# Antibody Fv variants against ribonuclease VapC

The target is the bacterial ribonuclease VapC: MNGNRYLLDTNAIIALLQGNSQLLQLLQNADWIGISIISQLEFLAFSGLSPSDIQVFQQFLQRVEVVSLMAGDTVLIQRIIQLRQQYRLKLPDAIVAAMAIQTNAKLVTADQEFAKVSPITVISW

The starting antibody Fv, with each chain numbered sequentially: VH: QITLKESGPTLVKPTQTLTLTCTVSGFSVEFTLMNWIRQPPGKALEWLGVIIDEELKFYNAAFMSRLTITKDNSKNQVVLTMNNMDPVDTATYYCAREGLSISEDERFYWGQGTLVTVSS VL: DIQMTQSPSSLSASVGDRVTITCKASQDVSKFLAWYQQKPGKAPKLLIYDASNRATGVPDRFSGSGYGTDFTFTISSLQPEDIATYFCQQYYSSRKTFGQGTKLEIK

In silico complex, binder last:
């Protein structure tokens, strides 16, 4: 049961920080909000990142959990491999999908590639 | 469509407090960088401050002793309060949403501006 | 706060001339420098961001260059509609600052 638990990928984070009202309404009653370490890396690696972008993102990070990938988490690692093979996902996408399953969260994304991944609930805006 | 509109008094007497409200549509102010900027007639733009939330605000050092910026997320509004107004504070006041540099090529989405005159 | 100093404060040029305006920051602002055009009674219009990138719909005659503390804005061939005041602005700091402006007239 996924309740009001949400994992945001990078495009969802960007839309939220641009003031997307639908995403804000979705998250206002959340029991849990997370992002993948992959999404944190993708955001911080943008070549056009300004100090103000970093400050906005750091403020956002205080309100969410960052889900890490640890070498010892053999269950998560096996799930990543299975999702990648079964659904032909790029590795970053397989990690994000596996983390949504691990955290019992709905994946919030604009990427249509996730629609085919039957074990996850996908929310778009 | 992003719109911002400043509202409040257009005439203020010296020593009085100015309160301006920015009402926005087309986006939510929560998690956004909301700025106040002013321009005295015939002079350069002066940045007044920015708010992300109550725990993360920055003010122009020249004004910080008499300037307060707040957000009301439920009303989708940002409020400027400026104490002890003086005739030199006569200016057009703008609210502006700051664009996210990694995904937007606009620095600011400007409001219409409102002229505030400070005189006895 | 980071001071932005523009030069010159005013400028008169003929149609077709190359116009150059400079902006100096008191501290390193990396590439985070914008140039605006402002006509009387209107909010500023963004021309250049990140020191050298033209904003959408901005004609090719407008360009910018620089990094760190020294920045240049150029109009390669001045047109009559370019009469305006031009400002630089840094957004490296959360405390934004604007240059004092350069008034451009055609003669």

Every structure and every effect on binding described here is predicted by computation, and none has been measured.

## Aromatic side chains of the binding loops

Trial 1 makes the light-chain substitution Y92W, which is predicted to be harmless but brings no gain. In CDR-L3, Y92 rests against target P51, whereas the larger tryptophan only grazes it, so the extra ring surface apparently goes unused. Elsewhere, heavy-chain L33 and E98 pick up contacts with target S52, and heavy-chain D53 loses its packing against target Q59. The starting design remains the template, the best design so far and the one on which the next trial is built.

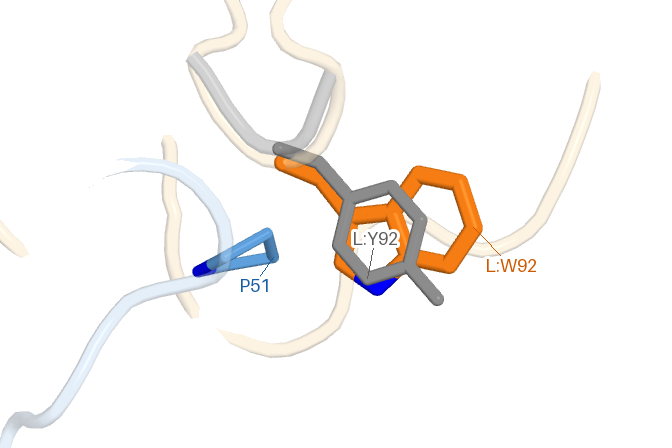
Light-chain Y92W beside target P51, with the old side chain in gray, the new one in orange and the target in blue. Here and below, any dashes link polar atoms that lie close in one sampled model; the discussion ignores those that don't recur across predictions.

Trial 2 combines heavy-chain F31Y and F58Y, and the pair comes out ahead in the prediction. At position 31 in CDR-H1, tyrosine keeps the contacts that phenylalanine makes with target L16, L17, L24, F60 and R63, a largely hydrophobic patch formed by helices. At position 58 in CDR-H2, the ring still lies against target Q55, and the residue now forms a hydrogen bond with it as well.

That bond is a plausible source of the gain, but the trial cannot divide the credit between the substitutions. The shifts around target S52 and Q59 seen in trial 1 recur, and since they bring no benefit there, they are an unlikely explanation here. Both tyrosines enter the template.

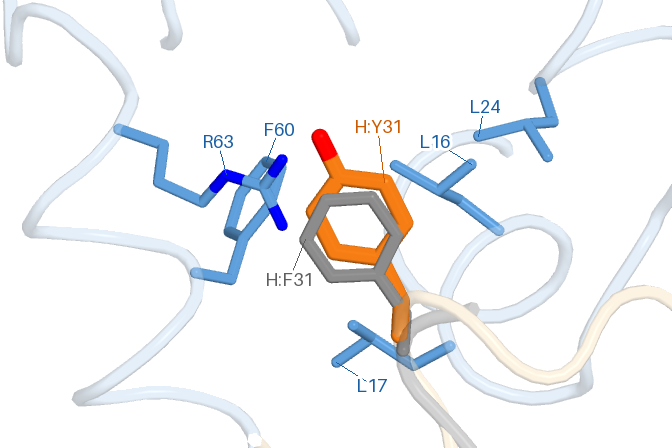
Heavy-chain F31Y among target L16, L17, L24, F60 and R63.

In trial 3, heavy-chain Y31N is predicted to weaken binding. Asparagine forms a hydrogen bond with target R63 but gives up all of the ring's packing against L16, L17, L24, F60 and R63. A short polar side chain cannot cover leucines and a phenylalanine as an aromatic ring does, and the new bond seems a poor exchange for that buried surface. The template keeps Y31.

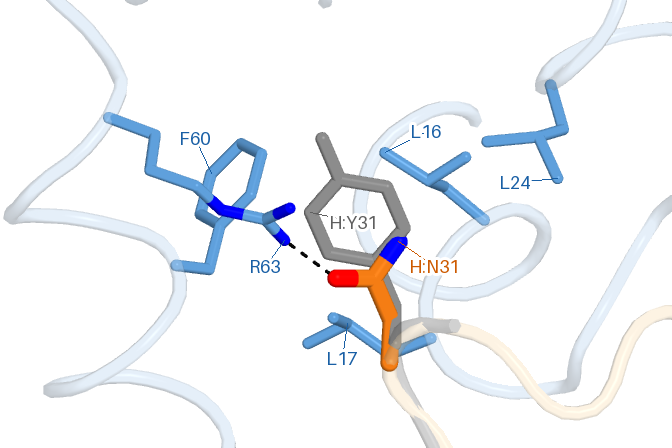
Heavy-chain Y31N with target L16, L17, L24, F60 and R63.

## The nonpolar residues of CDR-H3

Trial 4 introduces heavy-chain L100E, which scores far below the template. In the template, L100 nestles against target I14, L17, Q18 and D53. With glutamate there, the prediction yields no reliable binding arrangement, so the new contacts cannot be described. A likely cause is the cost of burying a negative charge beside nonpolar side chains and the similarly charged target D53. Leucine stays.

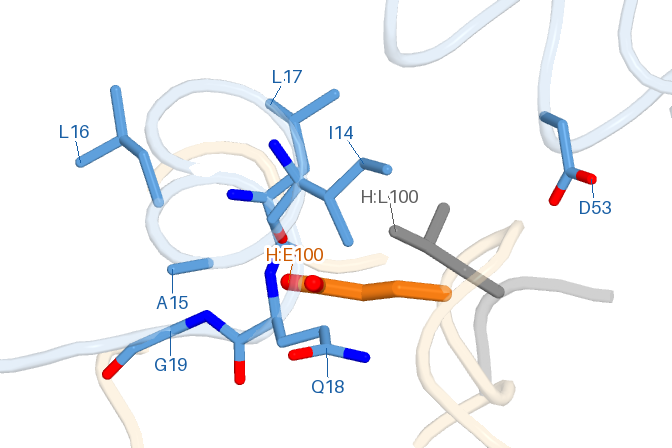
Heavy-chain L100E, laid onto the template's pose, with target I14 through G19 and D53.

Trial 5 tests heavy-chain I102S, and the variant is expected to be a much weaker binder. Isoleucine fits against target I14, F43, F46, G48 and L49, while its backbone forms a hydrogen bond with target D53. Serine keeps that bond, adds a side-chain bond to D53 and still touches F46 and L49, but it no longer reaches I14, F43 or G48.

Heavy-chain L33 and E98 also let go of target S52, and heavy-chain S101 loses a hydrogen bond with target S50. The site appears to need nonpolar bulk, for which an added polar contact does not compensate. The template retains I102.

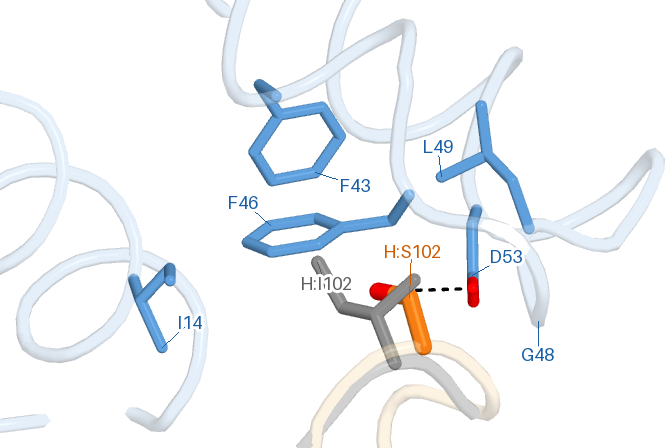
Heavy-chain I102S with target I14, F43, F46, G48, L49 and D53.

## Along the target helix bearing V56 and Q59

Trial 6 makes heavy-chain L33V, which is predicted to be helpful. Leucine at this CDR-H1 position touches target S52 and V56, and the shorter valine touches only V56. Several neighbors adjust. Heavy-chain T32 now meets target Q18, heavy-chain D53 settles against target Q59, and heavy-chain L100 trades target D53 for F43. Meanwhile, heavy-chain I52 leaves target Q55, and heavy-chain S101 loses its hydrogen bond with target S50.

Valine's own contacts do not explain the gain. The smaller side chain may let the surrounding loops seat more favorably. V33 is carried forward.

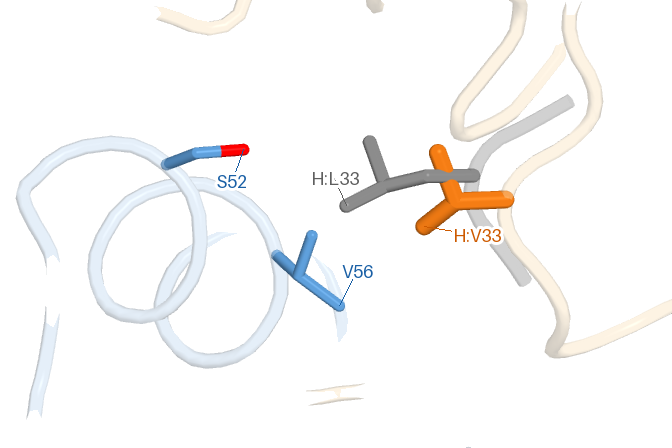
Heavy-chain L33V next to target S52 and V56.

In trial 7, heavy-chain L56D comes out far behind in the prediction. Leucine in CDR-H2 lies along target Q59, whereas aspartate only brushes Q55 and Q59. Although heavy-chain L100 regains target D53, contacts are lost along the helix: heavy-chain V33 with target V56, heavy-chain I52 with target Q59, and the hydrogen bond from light-chain S94 to target S52.

Glutamine has methylene groups that a leucine can cover, and a short, strongly hydrated carboxylate is ill suited to that role. The wider losses suggest that L56 also helps position its neighbors, and it stays in the template.

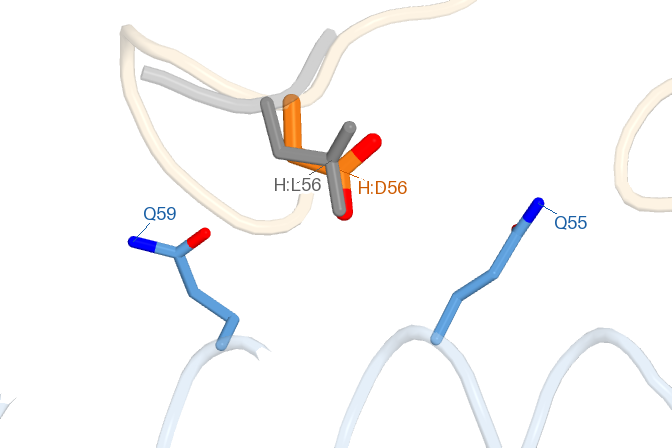
Heavy-chain L56D beside target Q55 and Q59.

## Around target Q18 and the loop from G48 to S50

Trial 8 introduces heavy-chain S103V, which is predicted to strengthen binding. Serine at this CDR-H3 position both touches target Q18 and forms a hydrogen bond with it. Valine keeps the touch and gives up the bond, with no changes elsewhere, so the contacts alone do not account for the result. Possibly the bond does little more than repay the cost of stripping water from serine, while a compact nonpolar side chain is easier to bury. V103 joins the template.

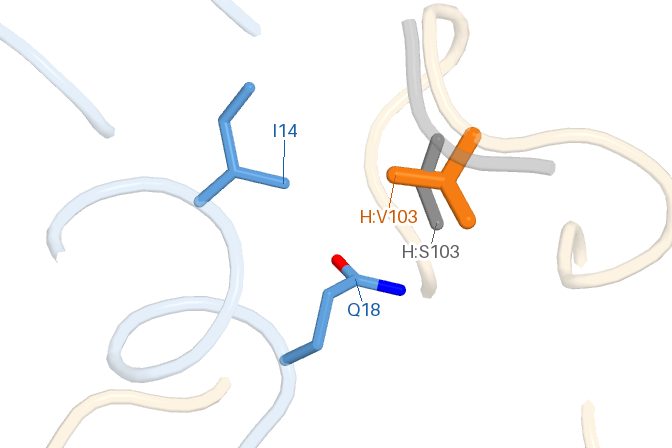
Heavy-chain S103V near target I14 and Q18.

Trial 9 tests light-chain F32L, which scores below the template. The phenylalanine in CDR-L1 spans target G48, L49 and S50, but leucine reaches only S50. Heavy-chain contacts shift in both directions: for example, I52 and L56 gain target Q55, while R97 loses its hydrogen bond to the backbone of target Q18. Since both side chains are hydrophobic, shape is the likelier issue, with a broad, flat ring covering this loop better than a branched chain does. F32 is retained.

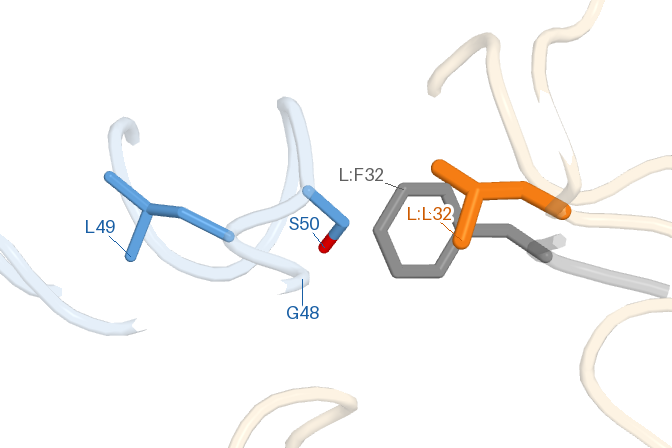
Light-chain F32L against target G48, L49 and S50.

Trial 10 pairs heavy-chain L100D with light-chain F32S, a combination predicted to be very harmful. In the template, L100 contacts target L17, Q18, F43 and D53 and bonds to Q18 through its backbone, while F32 covers target G48 to S50. The variant cannot be placed on the target with any certainty.

The result agrees with trials 4 and 9, since an acid again enters a largely nonpolar site and the light-chain ring is again removed. How much each substitution contributes is unknown, and neither is kept.

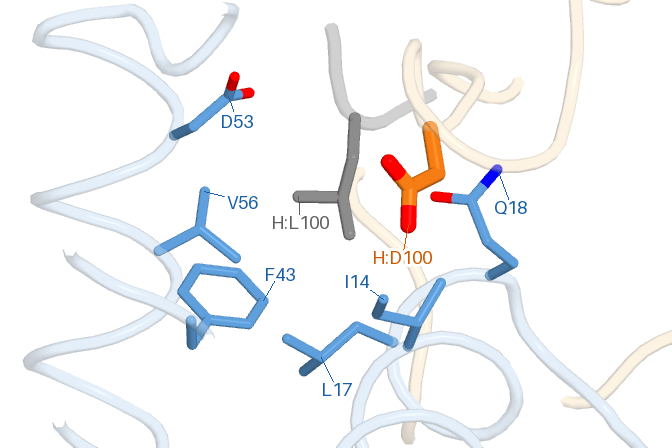
Heavy-chain L100D, laid onto the template's pose, with target I14, L17, Q18, F43, D53 and V56.

## Polar contacts of the heavy-chain loops

Trial 11 combines heavy-chain S28N and V103H, and the variant is expected to be a weaker binder. In CDR-H1, S28 forms a backbone-to-backbone hydrogen bond with target G19, bonds to target S21 and touches target L24. Asparagine preserves the G19 and L24 contacts but loses the bond to S21. Histidine at 103 stays against target Q18 and extends to target I14.

Either the missing bond or the larger, more polar histidine could be responsible, and this trial alone cannot distinguish them. The template is unchanged.

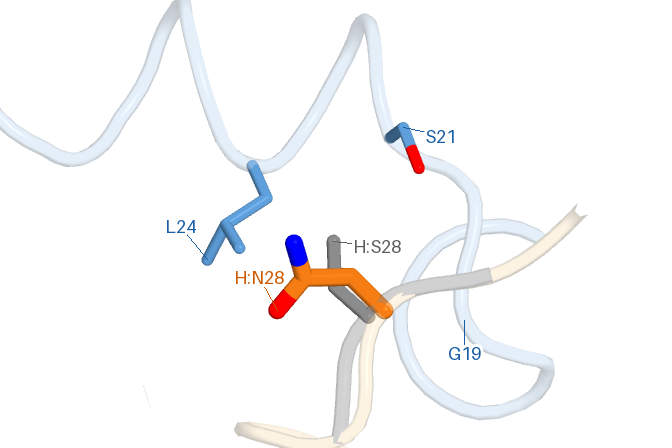
Heavy-chain S28N with target G19, S21 and L24.

In trial 12, heavy-chain Y58S comes out behind in the prediction. Tyrosine forms a hydrogen bond with target Q55, whereas serine makes no lasting contact with the target. Light-chain S94 also loses its bond to target S52. Both tyrosine and serine carry a hydroxyl, so the difference probably lies in the ring, which holds that group far enough from the backbone to meet its partner. Y58 stays.

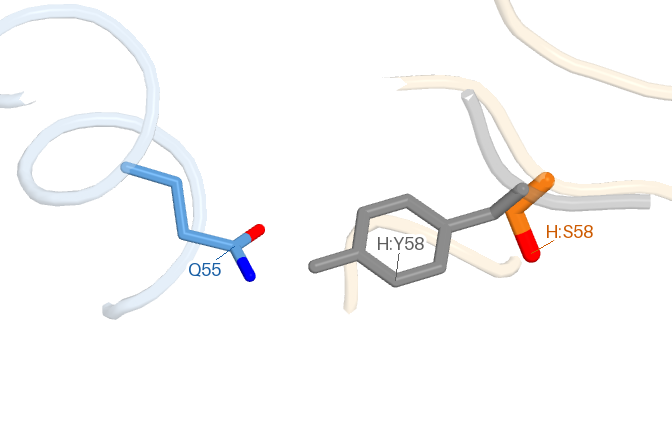
Heavy-chain Y58S and target Q55.

Trial 13 makes heavy-chain E30I and Y31F, which together are predicted to weaken binding. Isoleucine keeps the contact that E30 makes with target L24 but cannot form its salt bridge with target R63. Phenylalanine still meets target L16, L17, L24 and R63, though here it misses F60. The hydrogen bonds from heavy-chain S28 to target S21 and from heavy-chain E98 to target S52 also disappear.

The lost charge pair is a reasonable suspect, but its effect cannot be separated from that of returning to phenylalanine. The template keeps E30 and Y31.

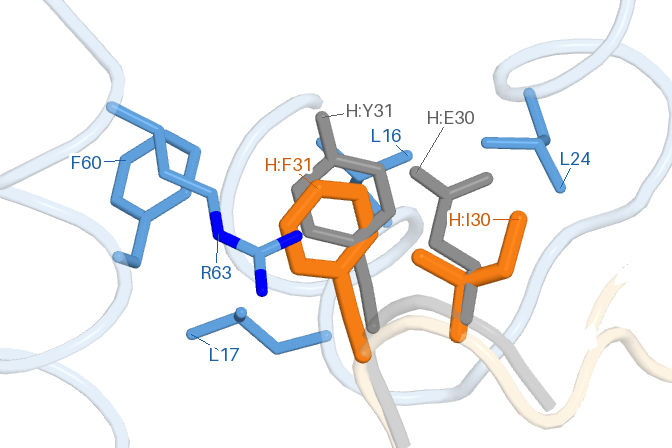
Heavy-chain E30I and Y31F with target L16, L17, L24, F60 and R63.

Trial 14 tests heavy-chain S28N alone, and it scores about level with the template. As in trial 11, asparagine holds the backbone bond with target G19 and the contact with L24 while losing the bond to S21. Light-chain F32 also slips off target L49.

The S21 bond therefore appears dispensable, which points to V103H, alone or in combination, as the source of the decline in trial 11. Histidine touches more of the target there than valine does, so added contact need not mean a better fit. With no gain from asparagine, S28 remains.

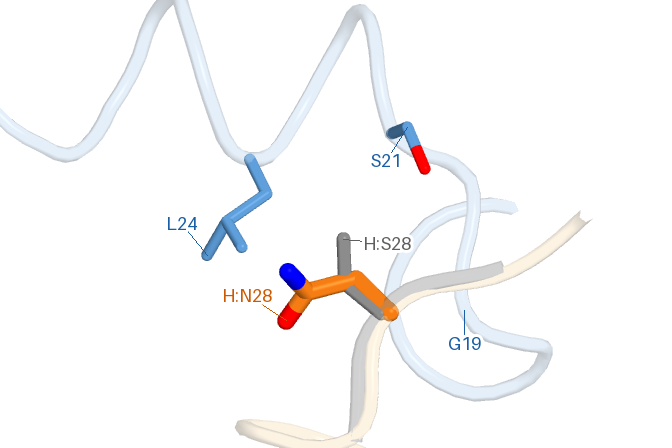
Heavy-chain S28N beside target G19, S21 and L24.

## The interface as a whole

The best design carries heavy-chain F31Y, L33V, F58Y and S103V, with the light chain unchanged. It comes out far ahead of the starting design in the prediction, and its interface is modelled with confidence.

Its sequence: VH: QITLKESGPTLVKPTQTLTLTCTVSGFSVEYTVMNWIRQPPGKALEWLGVIIDEELKYYNAAFMSRLTITKDNSKNQVVLTMNNMDPVDTATYYCAREGLSIVEDERFYWGQGTLVTVSS VL: DIQMTQSPSSLSASVGDRVTITCKASQDVSKFLAWYQQKPGKAPKLLIYDASNRATGVPDRFSGSGYGTDFTFTISSLQPEDIATYFCQQYYSSRKTFGQGTKLEIK

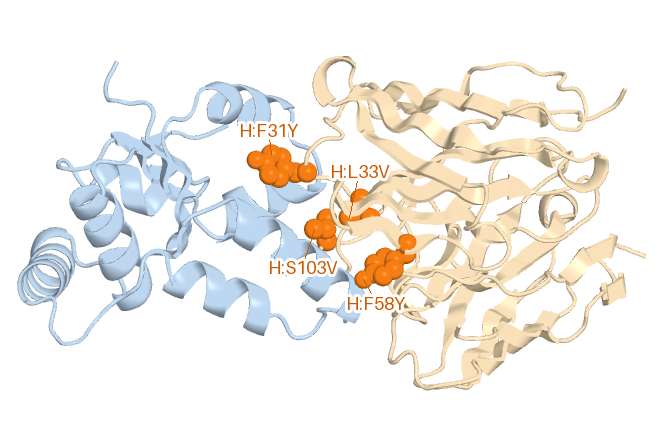
The whole final complex, with the target in pale blue, the binder in pale orange and the side chains that differ from the start as orange spheres.

Against VapC, the predictions favor a binder that covers the target's nonpolar surfaces with well-fitted side chains. Heavy-chain positions 100 and 102 call for hydrophobic residues, here leucine and isoleucine, over target I14, L17, F43, F46 and L49. Aromatic rings are preferred at heavy-chain 31, on the patch around target L24 and F60, and at light-chain 32, across the loop from G48 to S50. Leucine at heavy-chain 56 suits the flank of target Q59, and compact valines suit heavy-chain 33 and 103.

Among polar contacts, the predictions favor keeping heavy-chain Y58 within reach of target Q55 and, less certainly, heavy-chain E30 opposite target R63. Heavy-chain 28 and light-chain 92 each tolerate the conservative substitution tried. The changes to avoid, as modelled, are acids at heavy-chain 56 or 100, small polar residues at heavy-chain 31, 58 or 102, loss of the ring at light-chain 32, and probably histidine at heavy-chain 103.